Biochemist: The target is a bacterial DUF2203 domain-containing protein: MSDPGFFPPRIFSLDEAEALLPQLRPILNVLSRARTQQAEAQRELSERYHGGRGNGHPVPGGELDRLHGAMDQAQEHIQESVAAITGLGCELKDPDRGMVDFRTVRDGRVVYLCWLMEEPRILFWHDLDGGFAGRQPL

The starting minibinder is: MSIEAILEELVKSGAPSKGTSRILSKLYEALNDDDDDDDDDDDGITFEELSSLFFYYWWKLFA

Co-folded model of the target and the binder:
């Protein structure tokens, strides 16, 4: 909230938000794959640490290097994807659902246009504090 | 300094992704290195749990 580079939240029309979806889809796909890769690397590293510690034998350094590299690479892709999404002025609310919100004005109030990546277009809105459960048809 | 504070500070440092996993593994080893009485059922934190907590704080701060 107090970051030196913070800009005011962008306000979208429906047409402006819809125009971003073709850019957002590939970013969200990269994000989804990177999060899966991150989770896999975390589990494998954890197994290596428990297994190696449990039997007293050293874990091969090359395998640990590969897993550490995979975990770091996944985080790099996640960080790049999130920065790309926020750079477009929209808000990633749920990476697992592919949920992206766009601030808009509706009936004199600021609300969110709400899009899930699986949806073909923006079909829903919710109040700023409503989240997925508060989604209503446009 | 609590683990939560250490992780939050690590996230705030804005460290690039390279090297983060190694830093977490060193922290993991430090947290589990001095467990001398482990006949109790209470396991220490796993690497998966520690790294997930780190990424949770990263997500809160940057996403």
């Amino acid at each position: 909230m107090s970051d030196p580079g913070f800009f005011p939240p962008r306000i979208f029309s429906l047409d402006e938000a819809e125009a971003l979806l073709p850019q957002l889809r590939p970013i969200l796909n990269v994000l989804s794959r990177a999060r899966t890769q991150q989770a896999e690397a975390q589990r494998e590293l954890s197994e290596r640490y428990h297994g190696g510690r449990g039997n007293g034998h050293p874990v091969p350094g090359g395998e640990l290097d590969r897993l550490h590299g995979a975990m770091d690479q996944a985080q790099e892709h996640i960080q790049e994807s999130v920065a790309a999404i926020t750079g477009l002025g929209c808000e990633l609310k749920d990476p697992d659902r592919g949920m992206v919100d766009f601030r808009t004005v509706r009936d004199g109030r600021v609300v969110y246009l709400c899009w899930l990546m699986e949806e073909p277009r923006i079909l829903f809105w919710h109040d700023l504090d409503g989240g997925f459960a508060g989604r209503q048809p446009l | 300094m609590s683990i939560e504070a250490i992780l939050e500070e690590l996230v705030k440092s804005g460290a690039p992704s390279k090297g983060t996993s190694r830093i977490l593994s060193k922290l993991y080893e430090a947290l589990n290195d001095d467990d001398d009485d482990d006949d109790d059922d209470d396991d220490g934190i796993t690497f998966e749990e520690l790294s997930s907590l780190f990424f949770y704080y990263w997500w809160k701060l940057f996403a």

Structural biologist: The structures and binding effects here are computed, not measured, and may be mistaken.

Biochemist: The first candidate changes the binder's Phe47 to Leu, Glu48 to Asp and Phe55 to Gln. How does it do?

Structural biologist: It scores far below the start, and the model cannot place it reliably. All three positions lie in the binder's third helix. Phe47 rests against target Leu45, Ser46, Tyr49 and Met71, Phe55 against Gln38, Gln42, Met71 and Gln75, and Glu48 forms backbone hydrogen bonds with target Gln42 and Ser46. Losing both rings probably removes much buried surface. The start remains the running best.

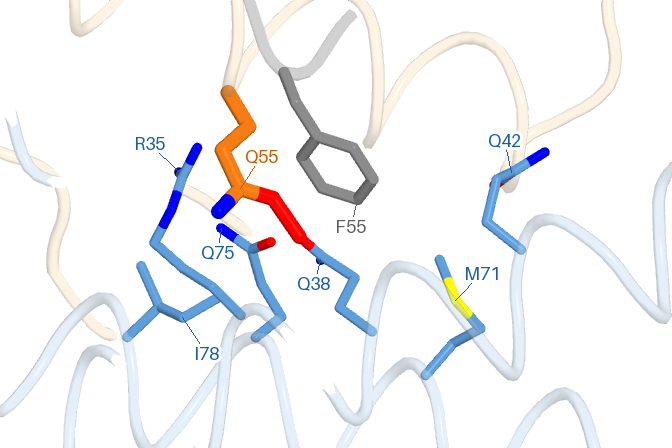
Phe55 to Gln near target Gln38, Gln42, Met71 and Gln75, with the old side chain gray, the new one orange and target residues blue. Throughout, dashed lines are the polar contacts of just the one model drawn; the text counts only contacts that most of the models share.

Biochemist: What about Leu24 to Met, Thr46 to Ile and Glu48 to Gln?

Structural biologist: That is a large predicted loss, with no dependable complex. Leu24, in the second helix, only grazes target Met71, loop residue Thr46 leans on target His50, and Glu48 lies against target Arg43. Thr46 may also cap the third helix, which isoleucine cannot do, but the mutations can't be judged separately.

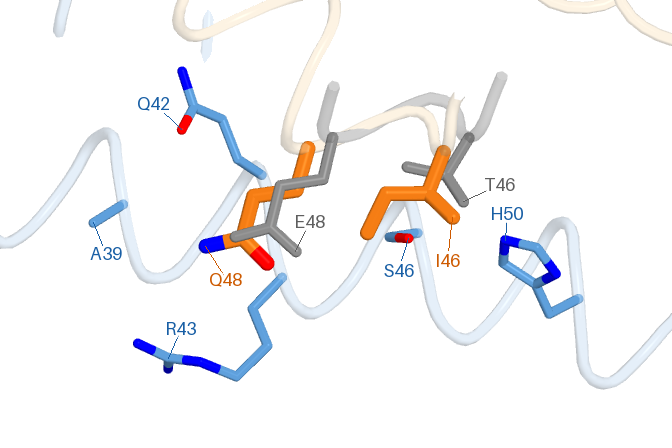
Glu48 to Gln and Thr46 to Ile beside target Gln42, Arg43, Ser46 and His50.

Biochemist: And Ser21 to Lys, Asp33 to Asn, Glu48 to Ile and Trp58 to Ala?

Structural biologist: Computed binding drops steeply, and the placement is uncertain. Ser21, in the second helix, fits against target His68 and Met71 and hydrogen-bonds with His68 and Asp72, so lysine may be too long. Alanine cannot replace the third helix's Trp58 in covering target Ile78, Gln79 and Val82. Asp33 has no lasting contact to lose.

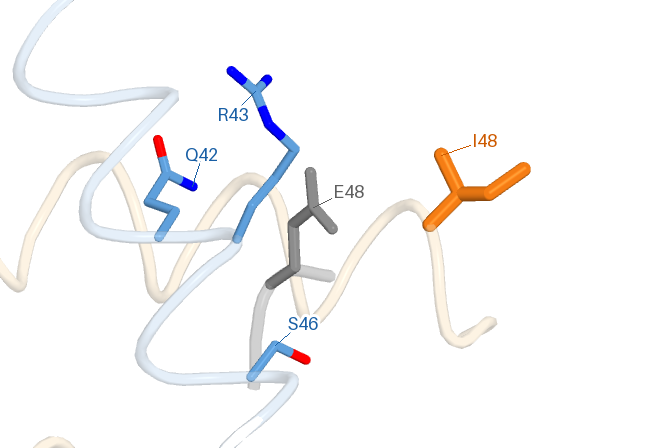
Glu48 to Ile, overlaid on the earlier pose, with target Gln42, Arg43 and Ser46.

Biochemist: Suppose we take Leu24 to Trp, Tyr28 to His, Asn32 to Lys and Phe62 to Gly.

Structural biologist: This candidate underperforms badly in silico and finds no convincing position. Tyr28 lies against target Tyr49, while Asn32 and Phe62 just brush target Arg53 and Val82, respectively. Tryptophan might crowd the second helix, lysine might repel that arginine, and glycine might loosen the third helix.

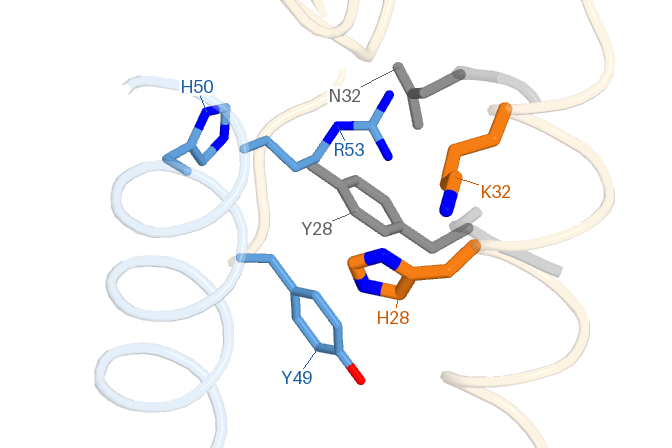
Tyr28 to His and Asn32 to Lys, overlaid on the earlier pose, with target Tyr49, His50 and Arg53.

Biochemist: How about Lys18 to Arg, Asp33 to Tyr and Phe47 to Tyr?

Structural biologist: It scores below the running best. Tyr47 keeps phenylalanine's neighbors, loop residue Arg18 only skims target Asp72 and Glu76, and Tyr33 stays clear. However, Glu48 slips off target Arg43, and Phe55 off target Gln42. The added hydroxyl at 47 may sit poorly in a partly nonpolar site and shift the helix.

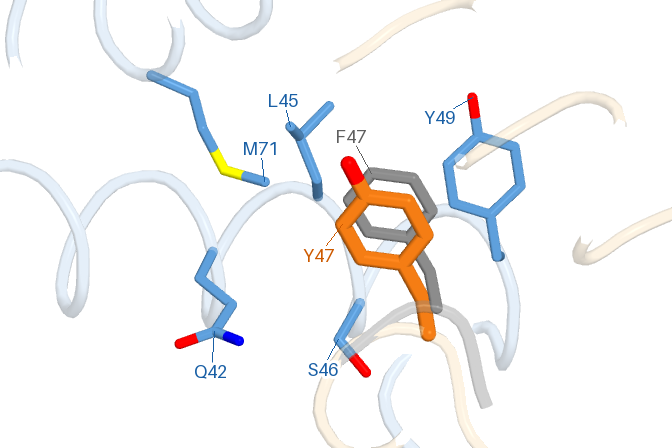
Phe47 to Tyr among target Leu45, Ser46, Tyr49 and Met71.

Biochemist: What happens with Tyr28 to Arg, Phe62 to Leu and Ala63 to Gln?

Structural biologist: Computed binding goes up, making this the running best. Arg28 has less contact with target Tyr49 than tyrosine had, Leu62 still grazes target Val82, and the terminal Gln63 brushes target Leu92 and Lys93 instead of Val82. Phe47 gains target Gln42 and His68, Phe55 trades target Gln38 and Gln42 for Arg35, and Glu48 loses its backbone bond to Gln42. The third helix seems to resettle, though no single mutation can be credited.

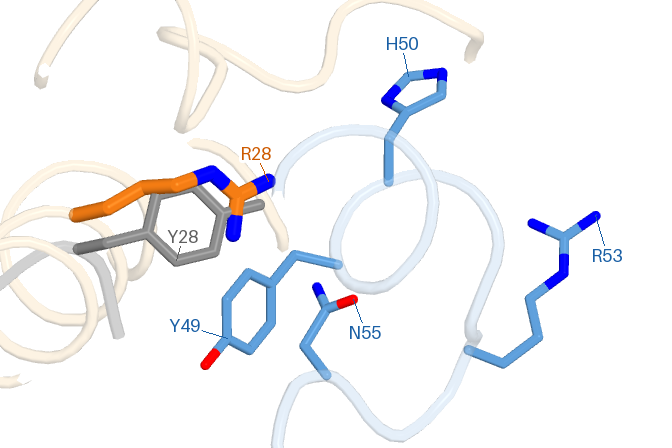
Tyr28 to Arg near target Tyr49, His50 and Arg53.

Biochemist: From there, what about Arg22 to Tyr, Leu62 to Trp and Gln63 to Val?

Structural biologist: By the model it is far less likely to bind, and no trustworthy arrangement emerges. Arg22, in the second helix, forms a salt bridge with target Asp65 and lies along target His68. Tyrosine lacks that charge and is more rigid. Positions 62 and 63 make only light contact, though tryptophan's bulk could interfere.

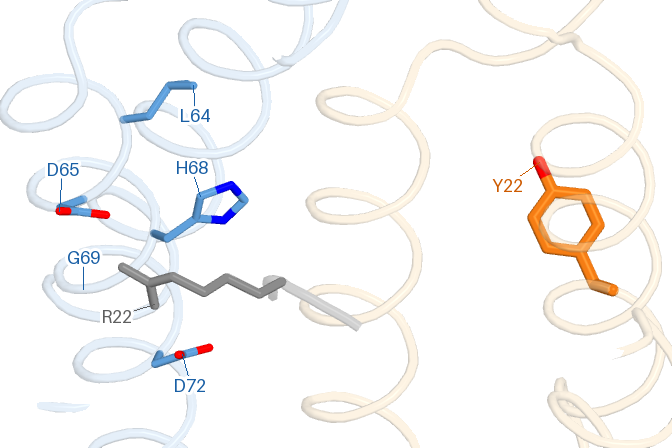
Arg22 to Tyr, overlaid on the earlier pose, with target Asp65, His68 and Asp72.

Biochemist: And Ser17 to His, Gly19 to His, Ser51 to Thr and Trp59 to Met?

Structural biologist: A large predicted loss, without a credible complex. In the binder's loop, Ser17 meets target Glu76 and Gly19 makes a backbone hydrogen bond with target Asp72, so histidines may not fit. In the third helix, Ser51 hydrogen-bonds to target Gln42, and Trp59 spreads over target Leu92, Lys93 and Pro95, which methionine would probably cover less well.

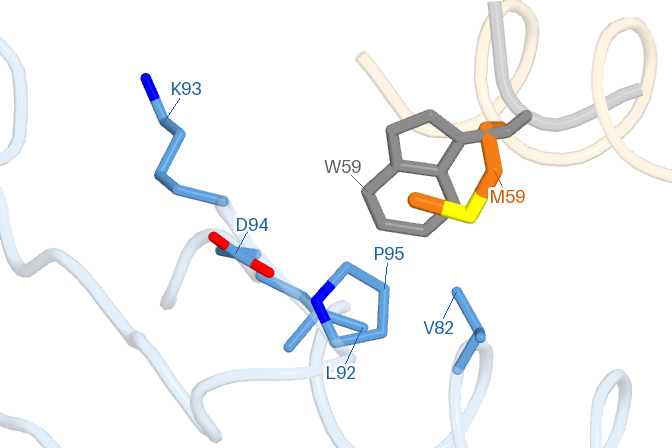
Trp59 to Met beside target Leu92, Lys93 and Pro95.

Biochemist: Take Arg22 to Ile, Ser25 to Gln and Glu48 to Met.

Structural biologist: Computed binding is essentially unchanged, so the running best stands. Ile22 keeps target His68 but loses the Asp65 salt bridge. Gln25 meets target Tyr49 as serine did, and Met48 preserves glutamate's contacts with target Gln42, Arg43 and Ser46. Ser21 gains hydrogen bonds to target His68 and Asp72, while Ser52 loses its bond to target Gln42. Neither charge appears indispensable in this combination.

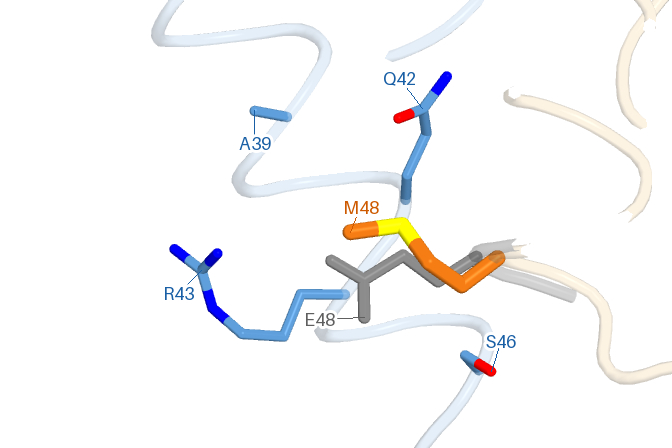
Glu48 to Met near target Gln42, Arg43 and Ser46.

Biochemist: What of Ile6 to Lys, Ser17 to Pro, Thr20 to Ile and Arg28 back to Tyr?

Structural biologist: It outperforms the running best in silico and replaces it. Pro17 reaches target Gln75 and Gln79 as well as Glu76, and may stiffen the loop. Tyr28 again lies against target Tyr49. Lys6, in the first helix, is away from the interface, and Ile20 still only skims target Asp72. Ser25 gains a hydrogen bond to Tyr49 and Trp58 regains target Val82, although Phe47 loses target Gln42 and His68, and Ser51 its bond to Gln42. Proline and tyrosine are plausible contributors, but neither is isolated.

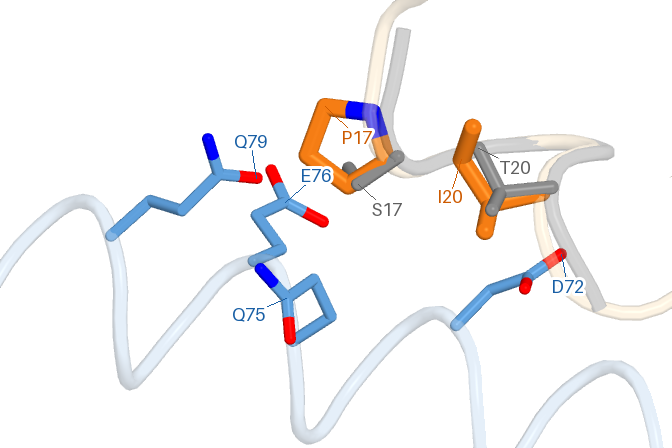
Ser17 to Pro and Thr20 to Ile with target Asp72, Gln75, Glu76 and Gln79.

Biochemist: And Glu4 to Asp, Ser25 to Ala and Asn32 to Gln?

Structural biologist: This is a predicted gain, and all three are carried forward. Ala25 gives up the hydrogen bond to target Tyr49 but stays against it, and the longer Gln32 makes fuller contact with target Arg53. Asp4 remains away from the target. Alanine and glutamine both favor helices more than the residues they replace, which may steady the second helix.

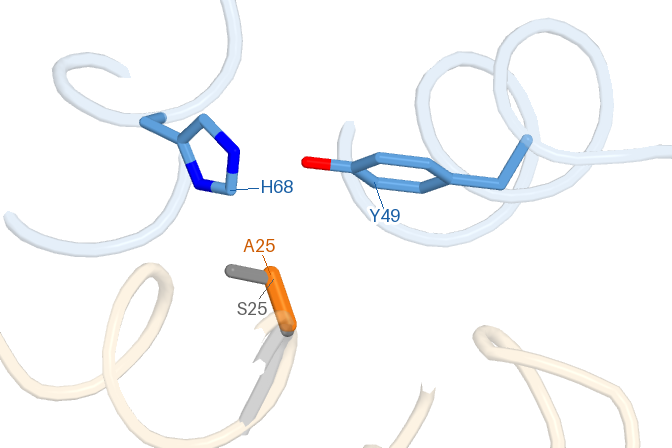
Ser25 to Ala beside target Tyr49 and His68.

Biochemist: How do Lys18 to Gly, Phe55 to Asp and Gln63 to Val fare?

Structural biologist: Computed binding goes down. Phe55 lies against target Arg35, Ile78 and Pro95, whereas Asp55 makes only a salt bridge with Arg35, probably poor compensation for that nonpolar contact. Gly18 still grazes target Asp72, and Val63 leaves target Leu92. Arg22 gains a salt bridge with Asp72, but Gly19 loses its backbone bond there.

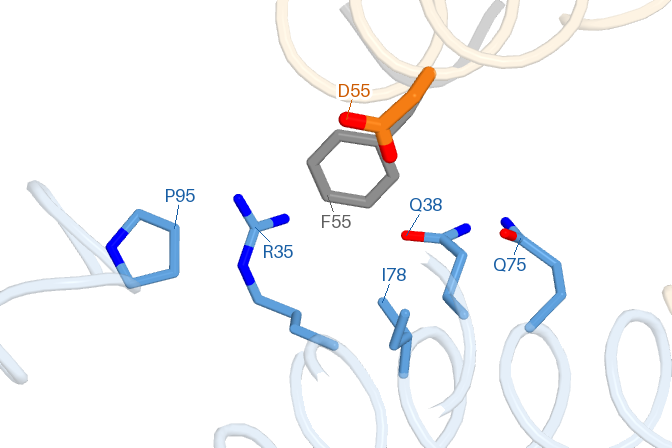
Phe55 to Asp among target Arg35, Ile78 and Pro95.

Biochemist: What about Ile20 to Ala, Arg22 to Met, Glu48 to Ala and Ser51 to Ala?

Structural biologist: It underperforms the running best in silico. Met22 keeps target His68 but loses Asp65, and Ala48 no longer reaches target Arg43. Ala20 still skims target Asp72, and Ala51 stays against target Gln42. The earlier Ile22 and Met48 candidate held level without that salt bridge, so the shortened side chains may matter more.

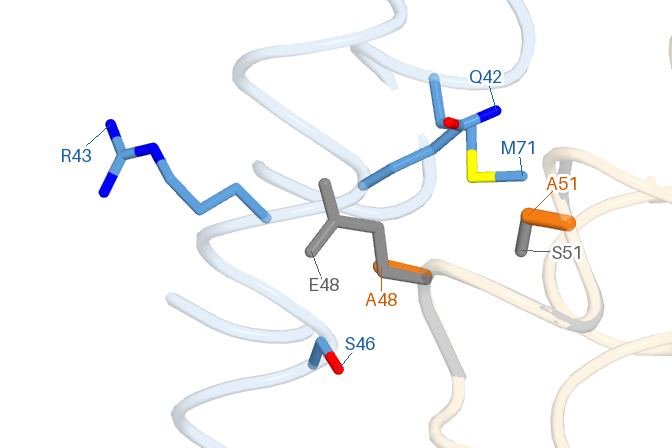
Glu48 to Ala and Ser51 to Ala with target Gln42, Arg43 and Ser46.

Biochemist: And Phe55 to Asp with Trp59 to Leu and Gln63 to Val?

Structural biologist: That scores below the running best. Asp55 pairs with target Arg35 and hydrogen-bonds to target Gln38, Gln42 and Gln75, but abandons Ile78 and Pro95. Leu59 leaves target Leu92, Lys93 and Pro95 for Arg35. Val63 settles against target Leu92, Leu62 gains target Gln79, and Trp58 swaps target Val82 for Gln75. The added polar bonds apparently don't make up for the rings.

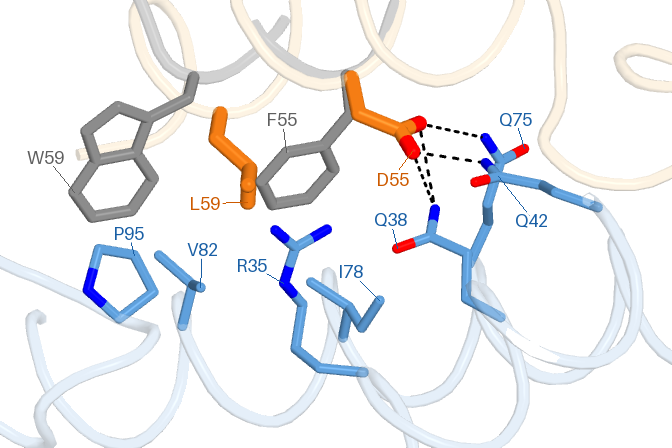
Phe55 to Asp and Trp59 to Leu near target Arg35, Gln38, Gln42, Gln75 and Pro95.

Biochemist: Consider Pro17 to Leu, Ser21 to Ile and Glu48 to Arg.

Structural biologist: The predicted loss is large, and the binder's position becomes unreliable. Isoleucine cannot make Ser21's side-chain hydrogen bonds to target His68 and Asp72. Arg48 would put a positive charge beside target Arg43, and leucine gives up proline's rigidity beside target Gln75 and Glu76. Any of these could contribute.

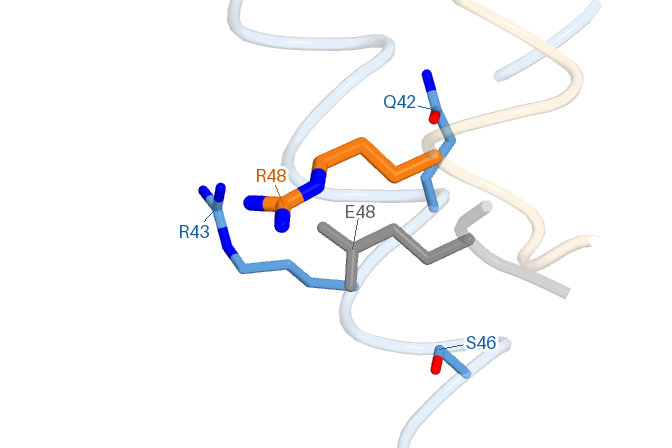
Glu48 to Arg beside target Gln42, Arg43 and Ser46.

Biochemist: What about Gly19 to Phe, Glu29 to Phe and Trp58 to Ala?

Structural biologist: The model finds it much less likely to bind and offers no firm placement. Phenylalanine may crowd the close approach of Gly19 to target Asp72, and Ala58 would leave target Ile78, Gln79 and Val82 uncovered. Glu29, in the second helix, only brushes target Tyr49.

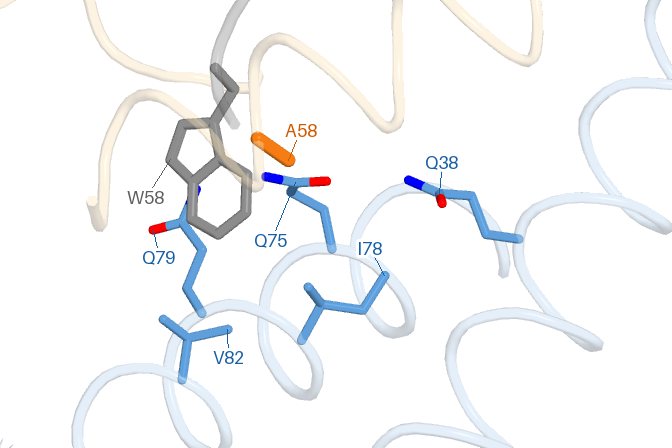
Trp58 to Ala, overlaid on the earlier pose, with target Ile78, Gln79 and Val82.

Biochemist: Which design is best overall?

Structural biologist: The candidate that introduces Asp4, Ala25 and Gln32, retaining Lys6, Pro17, Ile20, Leu62 and Gln63. It far outperforms the start in silico, with a confidently modeled interface: MSIDAKLEELVKSGAPPKGISRILAKLYEALQDDDDDDDDDDDGITFEELSSLFFYYWWKLLQ

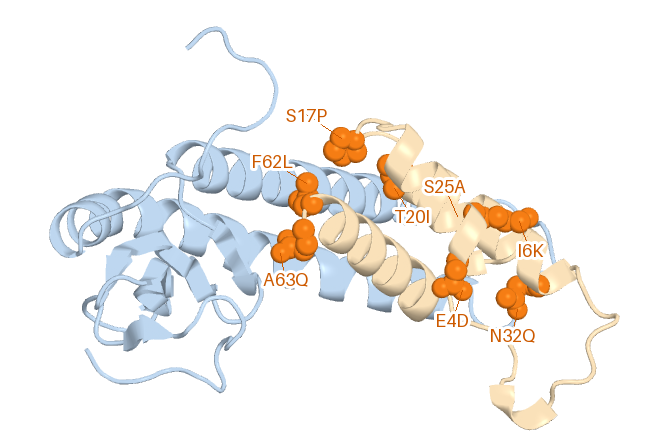
The final complex, with the target pale blue, the binder pale orange and side chains that differ from the start as orange spheres.

Biochemist: So what does this target want from a binder?

Structural biologist: The predictions favor aromatic side chains along the binder's third helix: Phe47 against target Leu45, Tyr49 and Met71, Phe55 against Arg35, Ile78 and Pro95, Trp58 against Ile78 and Val82, and Trp59 against Leu92 and Pro95. They also favor a compact loop and helix start, with binder Pro17 by target Gln75 and Glu76, Gly19 by Asp72, and Ser21 hydrogen-bonding to His68 and Asp72.

Binder Ala25 and Tyr28 suit target Tyr49, while Gln32 and a salt bridge from Asp33 engage target Arg53. Binder Arg22 pairs with target Asp65, though that bridge seems replaceable, and position 48 appears to prefer glutamate or methionine beside target Arg43.

The predictions discourage shrinking the aromatics, trading Phe55 for a polar residue, or adding bulk at binder positions 19 and 21. Every candidate combines several mutations, so these preferences remain inferences.